# Editing a minibinder against a staphylococcal YueH family protein

The target is a YueH family protein from Staphylococcus.

Target sequence: MRIRNSAVDRLKIKEVQLAEVERQVYIYKNESERATLIAIPDLEWSMLLPDTQDEQELETELVMHLFTLMDDDDAEHIARQIIQWLQ

Starting binder sequence: SEAEERNHKVAKKLMYIGEFIQQMIERLRRRSGGDPHARSNFSREVKELYVLTLEILREIDAKYGDEPEFRELIEAMFEALEEMKELMILLS

Predicted structure:
Amino acid sequence: MRIRNSAVDRLKIKEVQLAEVERQVYIYKNESERATLIAIPDLEWSMLLPDTQDEQELETELVMHLFTLMDDDDAEHIARQIIQWLQ
Amino acid sequence: SEAEERNHKVAKKLMYIGEFIQQMIERLRRRSGGDPHARSNFSREVKELYVLTLEILREIDAKYGDEPEFRELIEAMFEALEEMKELMILLS
Repeated sequence: MRIRNSAVDRLKIKEVQLAEVERQVYIYKNESERATLIAIPDLEWSMLLPDTQDEQELETELVMHLFTLMDDDDAEHIARQIIQWLQ
Repeated sequence: SEAEERNHKVAKKLMYIGEFIQQMIERLRRRSGGDPHARSNFSREVKELYVLTLEILREIDAKYGDEPEFRELIEAMFEALEEMKELMILLS
């Protein structure tokens, strides 16, 4: 085995504007669980997004969870940002 | 206008709900047997997603259920969610 992926390479830390405040979004790809952890620490919230082939399905599931945390426009915007970063 | 923009946003939210319900129904129909532990985890996950969806839909119904623009669509969403529930019971 030549190279192992480090945890740093699987972790992305991004920033979004939410209600005029910049908040961090943690994105961790968990290969063994075949899922991606999405976390927004300032909101004390996280979820596991299953790895799927369909971007629409990922966006829909993410938006449904974000609807409970923020207004609808922010939920849609942040979900699309996250999906783009998962790309 | 503000009313048209609001109606568009509500319709879009209902579309997300409908798509999510269909995703869950498809997952339930494609469920394979196999490991009992994996089946138990899947059933628990789907139940949690059903409850999440029901809570969101109830909130929309409380706000917009009496508006003629949305009543029929909201009722259709509850019917779809009931189909999901029936599949959860049947396949349990």

All structures and effects described here were computed, not measured by experiment.

## 1. Position 13

The first variant changed K to H at position 13, in the binder's first helix. K13 packed against target F67 and D72 and formed a salt bridge with D72.

This edit lowered the predicted affinity, and the starting design remained the current lead. No reliable pose emerged. Histidine is shorter than lysine and mostly neutral, so it probably could not replace the charge pair.

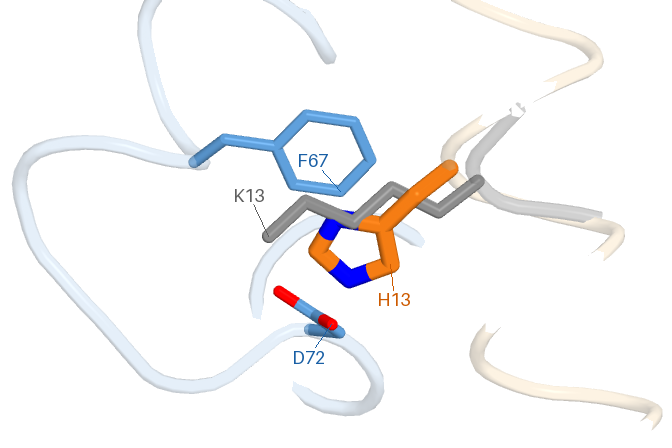
K to H at position 13 beside target F67 and D72, laid onto the lead's pose, with the old side chain gray, the new one orange and target residues blue. Each close-up shows one of several predicted models, with close polar atoms joined by dashes; the text counts only contacts that most of the models share.

## 2. Position 13

The same lysine, lying against target F67 and D72, was replaced in another way: K to F at position 13.

Under this edit, predicted affinity moved downward, and the lead stood. The binding geometry was uncertain. Phenylalanine might suit F67 but offers D72 no charge, so both substitutions pointed to a need for a long, positive side chain.

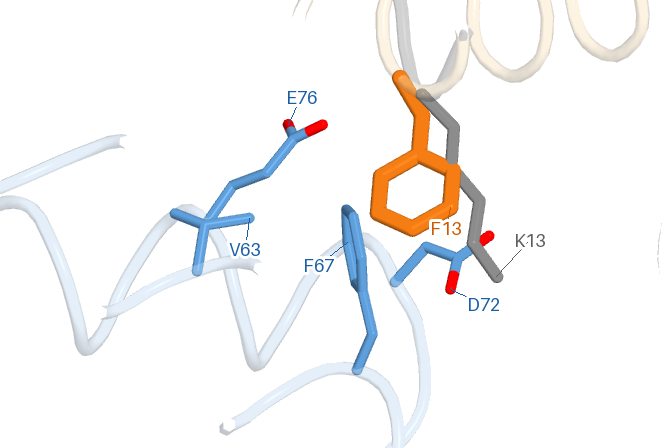
K to F at position 13, laid onto the lead's pose near target V63, F67, D72 and E76.

## 3. Positions 9, 13 and 17

This variant combined K to R at position 9, K to F at position 13 and I to W at position 17, all in helix 1. K9 and K13 paired with target D73 and D72 respectively, while I17 rested on target M64.

Grafting these edits onto the current lead loosened its predicted grip, and they were dropped. No dependable pose was found. F13 had already been unfavorable alone, so little could be concluded about R9 or W17.

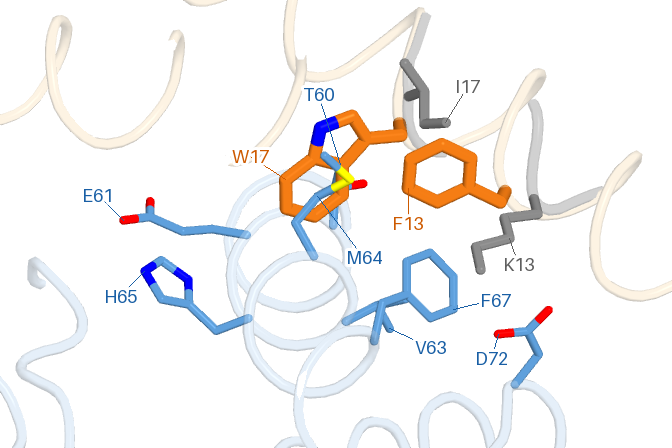
K to F at position 13 and I to W at position 17, laid onto the lead's pose near target M64, F67 and D72.

## 4. Position 12

The edit was K to Y at position 12. In helix 1, K12 lay against target E76 and made a salt bridge with it.

Tyrosine rendered the binder less potent in the prediction and was not kept. The model could not place this variant with confidence. As at position 13, removing a positive charge opposite an acidic residue was the likely cost.

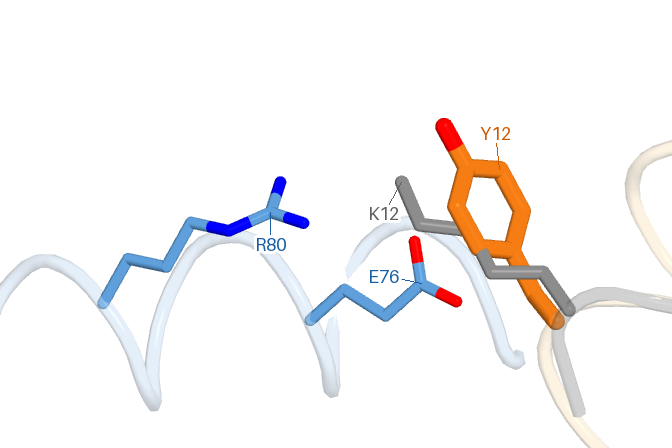
K to Y at position 12, laid onto the lead's pose near target E76 and R80.

## 5. Position 60

This variant changed I to V at position 60, a helix 2 site without lasting contact with the target.

With this edit the predicted affinity rose, and the variant became the current lead. V60 made no lasting contact either, so the contacts did not explain the gain. The smaller side chain may have adjusted the binder's own packing.

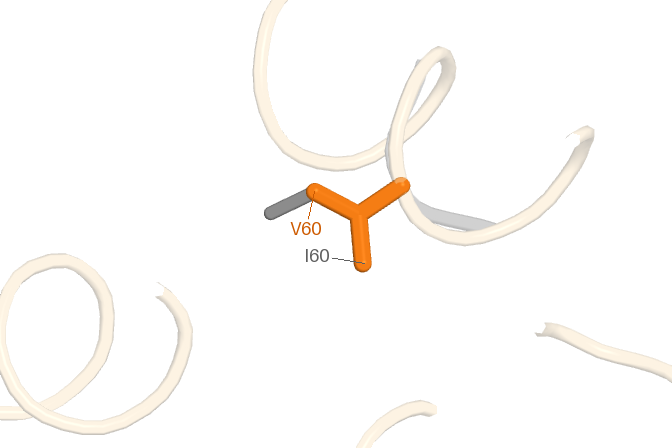
I to V at position 60, with no target residue near enough to be drawn.

## 6. Positions 16, 23 and 53

The edits were Y to A at position 16, Q to Y at position 23 and T to S at position 53. In helix 1, Y16 hydrogen-bonded to target E59 and packed on T60, V63, F67 and E76, while Q23 lay against target E57 and T60. T53, in helix 2, touched target M64.

Under these edits, predicted affinity fell sharply, and the lead was retained. No trustworthy pose remained. Losing the widely connected Y16 ring was a plausible cause, although it was not tested alone.

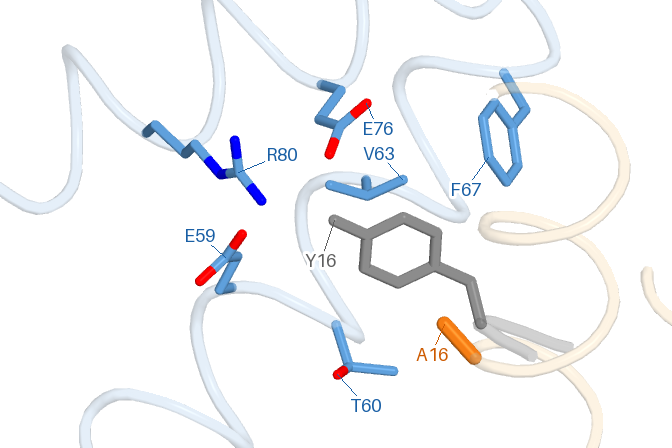
Y to A at position 16, laid onto the lead's pose near target E59, T60, V63, F67 and E76.

## 7. Positions 27, 28 and 30

Helix 1 received R to M at position 27, L to I at position 28 and R to E at position 30. Only R27 engaged the target, through a salt bridge with E61.

Adding these edits greatly loosened the predicted grip, so they were discarded. The pose became uncertain. Removing two arginines and adding a glutamate made the binder more negative, which may have suited the acidic target surface poorly, but no single edit could be blamed.

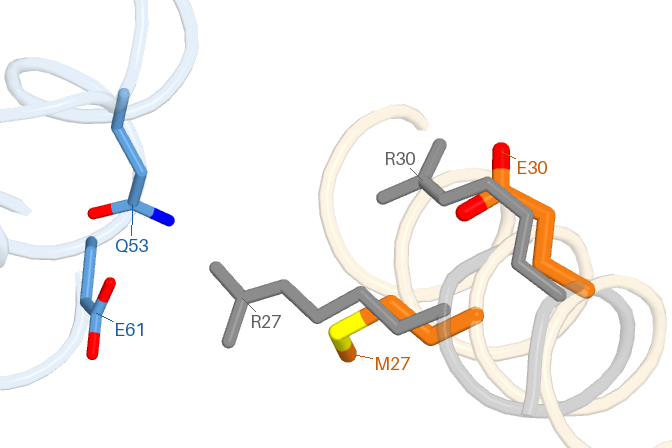
R to M at position 27 and R to E at position 30, with target Q53 and E61.

## 8. Positions 16, 52 and 56

This variant carried Y to F at position 16, L to F at position 52 and I to M at position 56. Y16 made its hydrogen bond to target E59 amid broad packing. From helix 2, L52 touched target H65, and I56 touched target M64 and T68.

The edits rendered the binder far less potent in the model, and the lead stayed. No convincing pose was obtained. All three replacements were hydrophobic, so the lost hydroxyl or the altered shapes may have mattered.

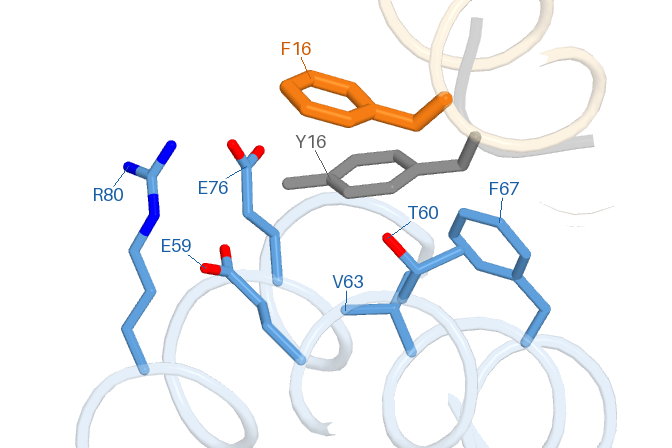
Y to F at position 16, laid onto the lead's pose near target E59, T60, V63 and F67.

## 9. Position 49

The edit was L to I at position 49, in helix 2, where L49 only grazed target E61 and H65.

The predicted affinity fell, and the edit was set aside. I49 had no persistent target contact, and binder E26 no longer sat near the like-charged target E57. These small shifts did not explain the loss, though isoleucine's branching near the backbone may have fitted the helix less well.

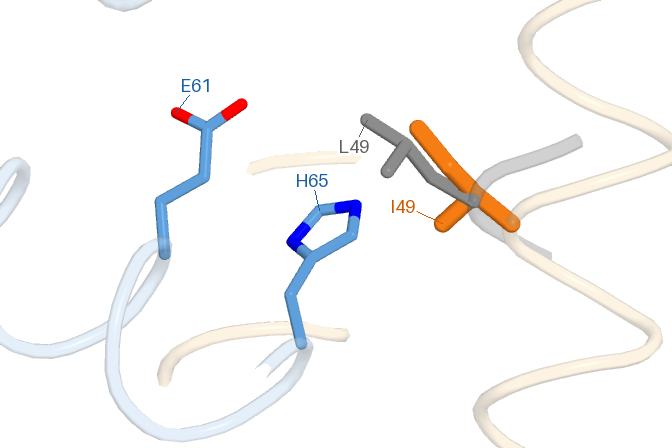
L to I at position 49, with target E61 and H65.

## 10. Positions 27, 59 and 73

The binder received R to Q at position 27, E to D at position 59 and L to R at position 73. R27 paired with target E61, whereas binder E59 (helix 2) and L73 (helix 3) had no regular target partner.

Under these edits, predicted affinity moved upward, and all three entered the current lead. None of the new residues held a target contact, leaving the gain unexplained. The R27 salt bridge was evidently dispensable here, so its loss alone probably did not account for variant 7.

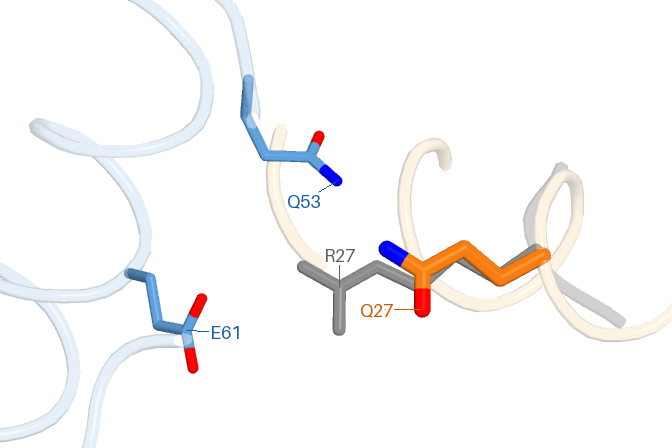
R to Q at position 27, with target Q53 and E61.

## 11. Position 76

This variant changed A to E at position 76 of the binder, a helix 3 site that did not engage the target.

Grafting this edit onto the current lead improved its predicted grip, and it was carried forward. The new glutamate also stayed off the target, and binder E19 lost its hydrogen bond to target Q56. The contacts offered no reason for the gain, which may have arisen within the binder's fold.

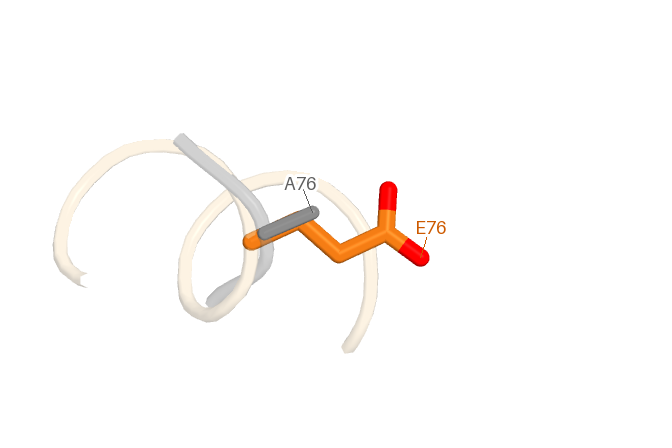
A to E at binder position 76, with no target residue close enough to be shown.

## 12. Positions 9, 19 and 23

Helix 1 took K to L at position 9, E to I at position 19 and Q to N at position 23. K9 packed and paired with target D73, E19 hydrogen-bonded to target T60, and Q23 lay against target E57 and T60.

These edits rendered the binder much less potent in the prediction and were not adopted. Its placement was unreliable. Leucine and isoleucine cannot supply those polar bonds, and asparagine has less reach than glutamine, so any of them may have contributed.

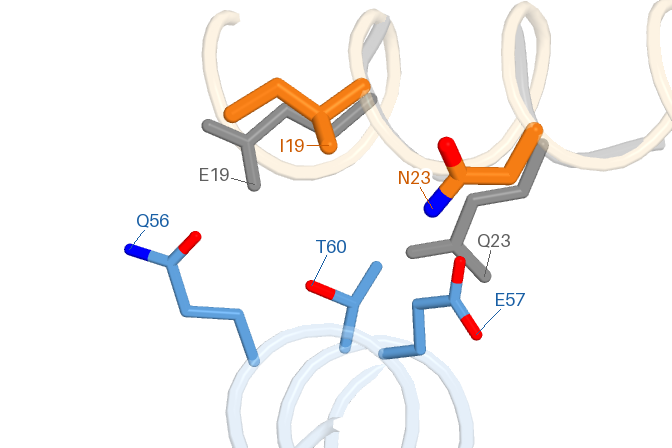
Q to N at position 23 and E to I at position 19, laid onto the lead's pose near target Q56, E57 and T60.

## 13. Positions 9, 17 and 56

The edits were K to E at position 9, I to V at position 17 and I to N at position 56. K9 paired with target D73, I17 touched target M64, and I56 now packed on target M64, F67 and T68.

Predicted affinity dropped steeply, leaving the lead in place. No firm pose emerged. E9 would face a like charge, while V17 and N56 would offer M64 less nonpolar cover, and these possible costs could not be separated.

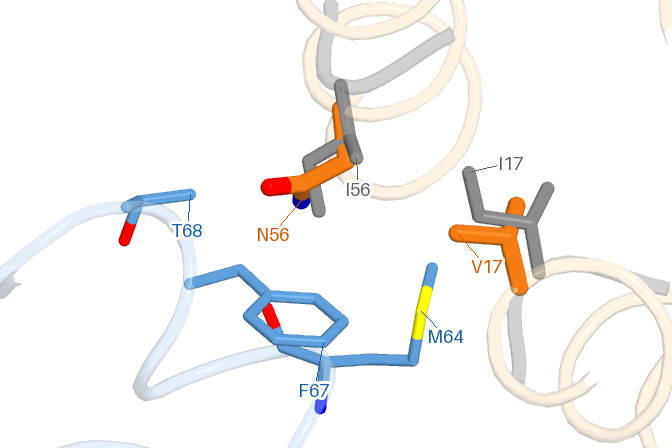
I to N at position 56 and I to V at position 17, laid onto the lead's pose near target M64, F67 and T68.

## 14. Positions 17, 52 and 53

This variant combined I to L at position 17, L to Q at position 52 and T to R at position 53. All three original residues packed on target M64, and L52 also reached target H65 and T68.

Under these edits, predicted affinity moved far downward, and none was kept. The model gave no secure pose. A polar glutamine and a large, charged arginine probably made poor neighbors for the methionine, though neither was tested separately.

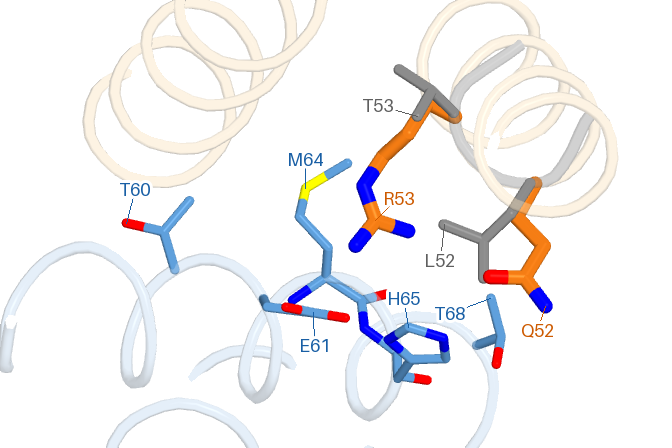
L to Q at position 52 and T to R at position 53, laid onto the lead's pose near target M64, H65 and T68.

## 15. Positions 27, 35 and 49

The edits were Q to R at position 27, D to S at position 35 and L to N at position 49. Q27 and the loop residue D35 had no stable target contact, and L49 brushed target H65.

Grafting them on improved the predicted grip, giving a new current lead. The restored R27 only skimmed target E61, N49 still brushed H65, and S35 stayed off the target. Binder E19 regained its hydrogen bond to target Q56, while binder E45 came near the like-charged E61. A more positive overall charge may have helped, but no edit could be credited individually.

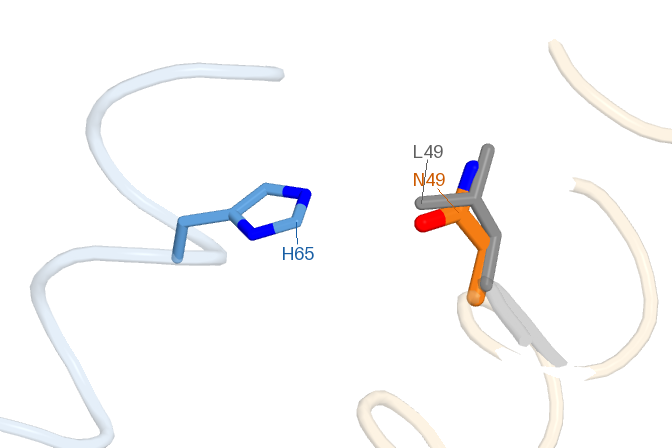
L to N at position 49, with target H65.

## 16. Positions 13, 45 and 52

This variant carried K to S at position 13, E to Y at position 45 and L to K at position 52. K13 touched target F67 and paired with D72. In helix 2, E45 sat near target E61, and L52 packed on target M64, H65 and T68.

The edits rendered the binder far less potent in the model, and the lead was unchanged. The pose was again uncertain. Any relief of repulsion at position 45 was probably outweighed by losing the K13 salt bridge, placing a charge beside M64, or both.

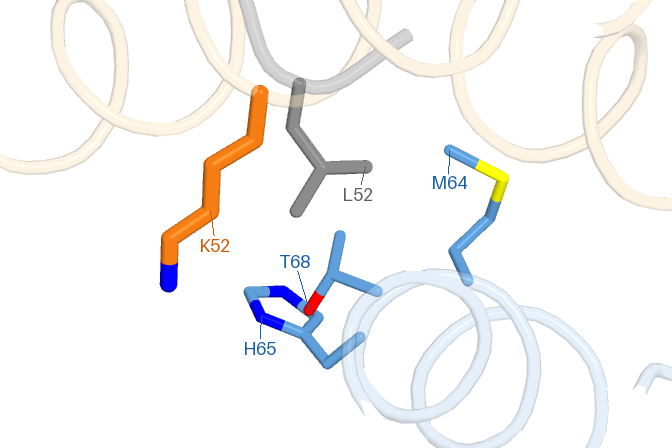
L to K at position 52, with target M64, H65 and T68.

## 17. Position 20

The edit was F to Y at position 20, in helix 1, where F20 packed on target T60, E61 and M64.

Predicted affinity held about steady, so the lead kept its phenylalanine. Y20 touched the same residues, although binder K9 stopped packing on target D73. The shared ring apparently did the work, and the hydroxyl added no clear benefit.

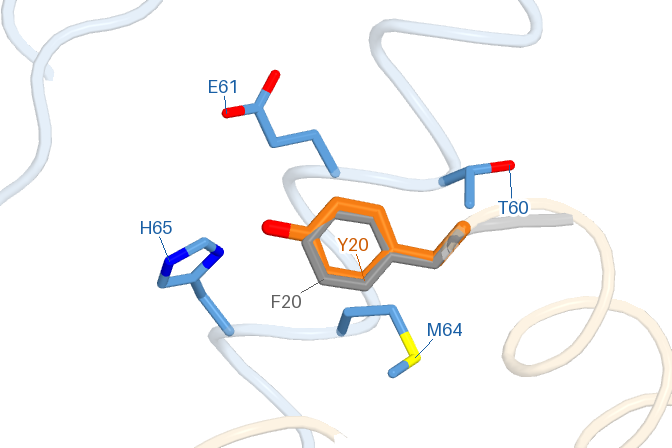
F to Y at position 20, with target T60, E61, M64 and H65.

## What the predictions favor

The best design was variant 15, with a confidently modelled interface and far better predicted binding than the start. It kept I to V at position 60, E to D at position 59, L to R at position 73, A to E at position 76, D to S at position 35 and L to N at position 49, while position 27 had returned to arginine.

Final binder sequence: SEAEERNHKVAKKLMYIGEFIQQMIERLRRRSGGSPHARSNFSREVKENYVLTLEILRDVDAKYGDEPEFRERIEEMFEALEEMKELMILLS

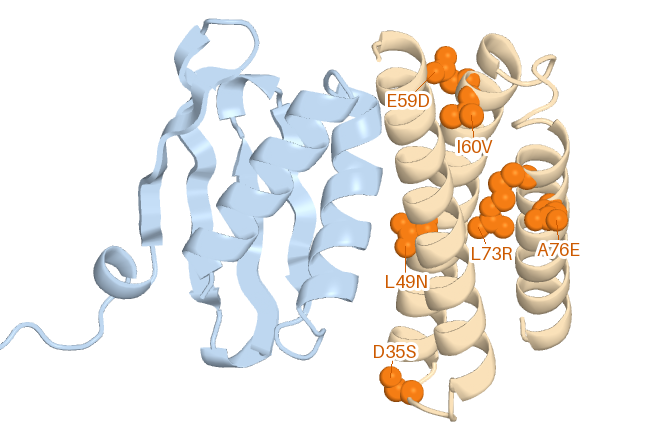
The final complex, with the target pale blue, the binder pale orange and the side chains that differ from the start as orange spheres.

The predictions favor long, positive side chains at binder positions 9, 12 and 13, facing target D73, E76 and D72 respectively. Single edits supported this at 12 and 13, whereas position 9 changed only in combinations.

They also favor close packing around target M64, supplied by binder I17, F20, L52, T53 and I56, with either aromatic residue tested acceptable at position 20. Nearby, binder Y16 provides a ring for target T60, V63 and F67 and a hydrogen bond to target E59. Binder E19 hydrogen-bonds to target Q56 and T60, and Q23 rests on target E57 and T60. Apart from position 20, these preferences rest on modelled contacts and grouped edits.

The predictions argue against removing the lysine charges, stripping away the Y16 ring, or introducing strongly polar or charged side chains around M64. Every predicted gain left these central residues intact and came from edits at the rim of the interface or away from it.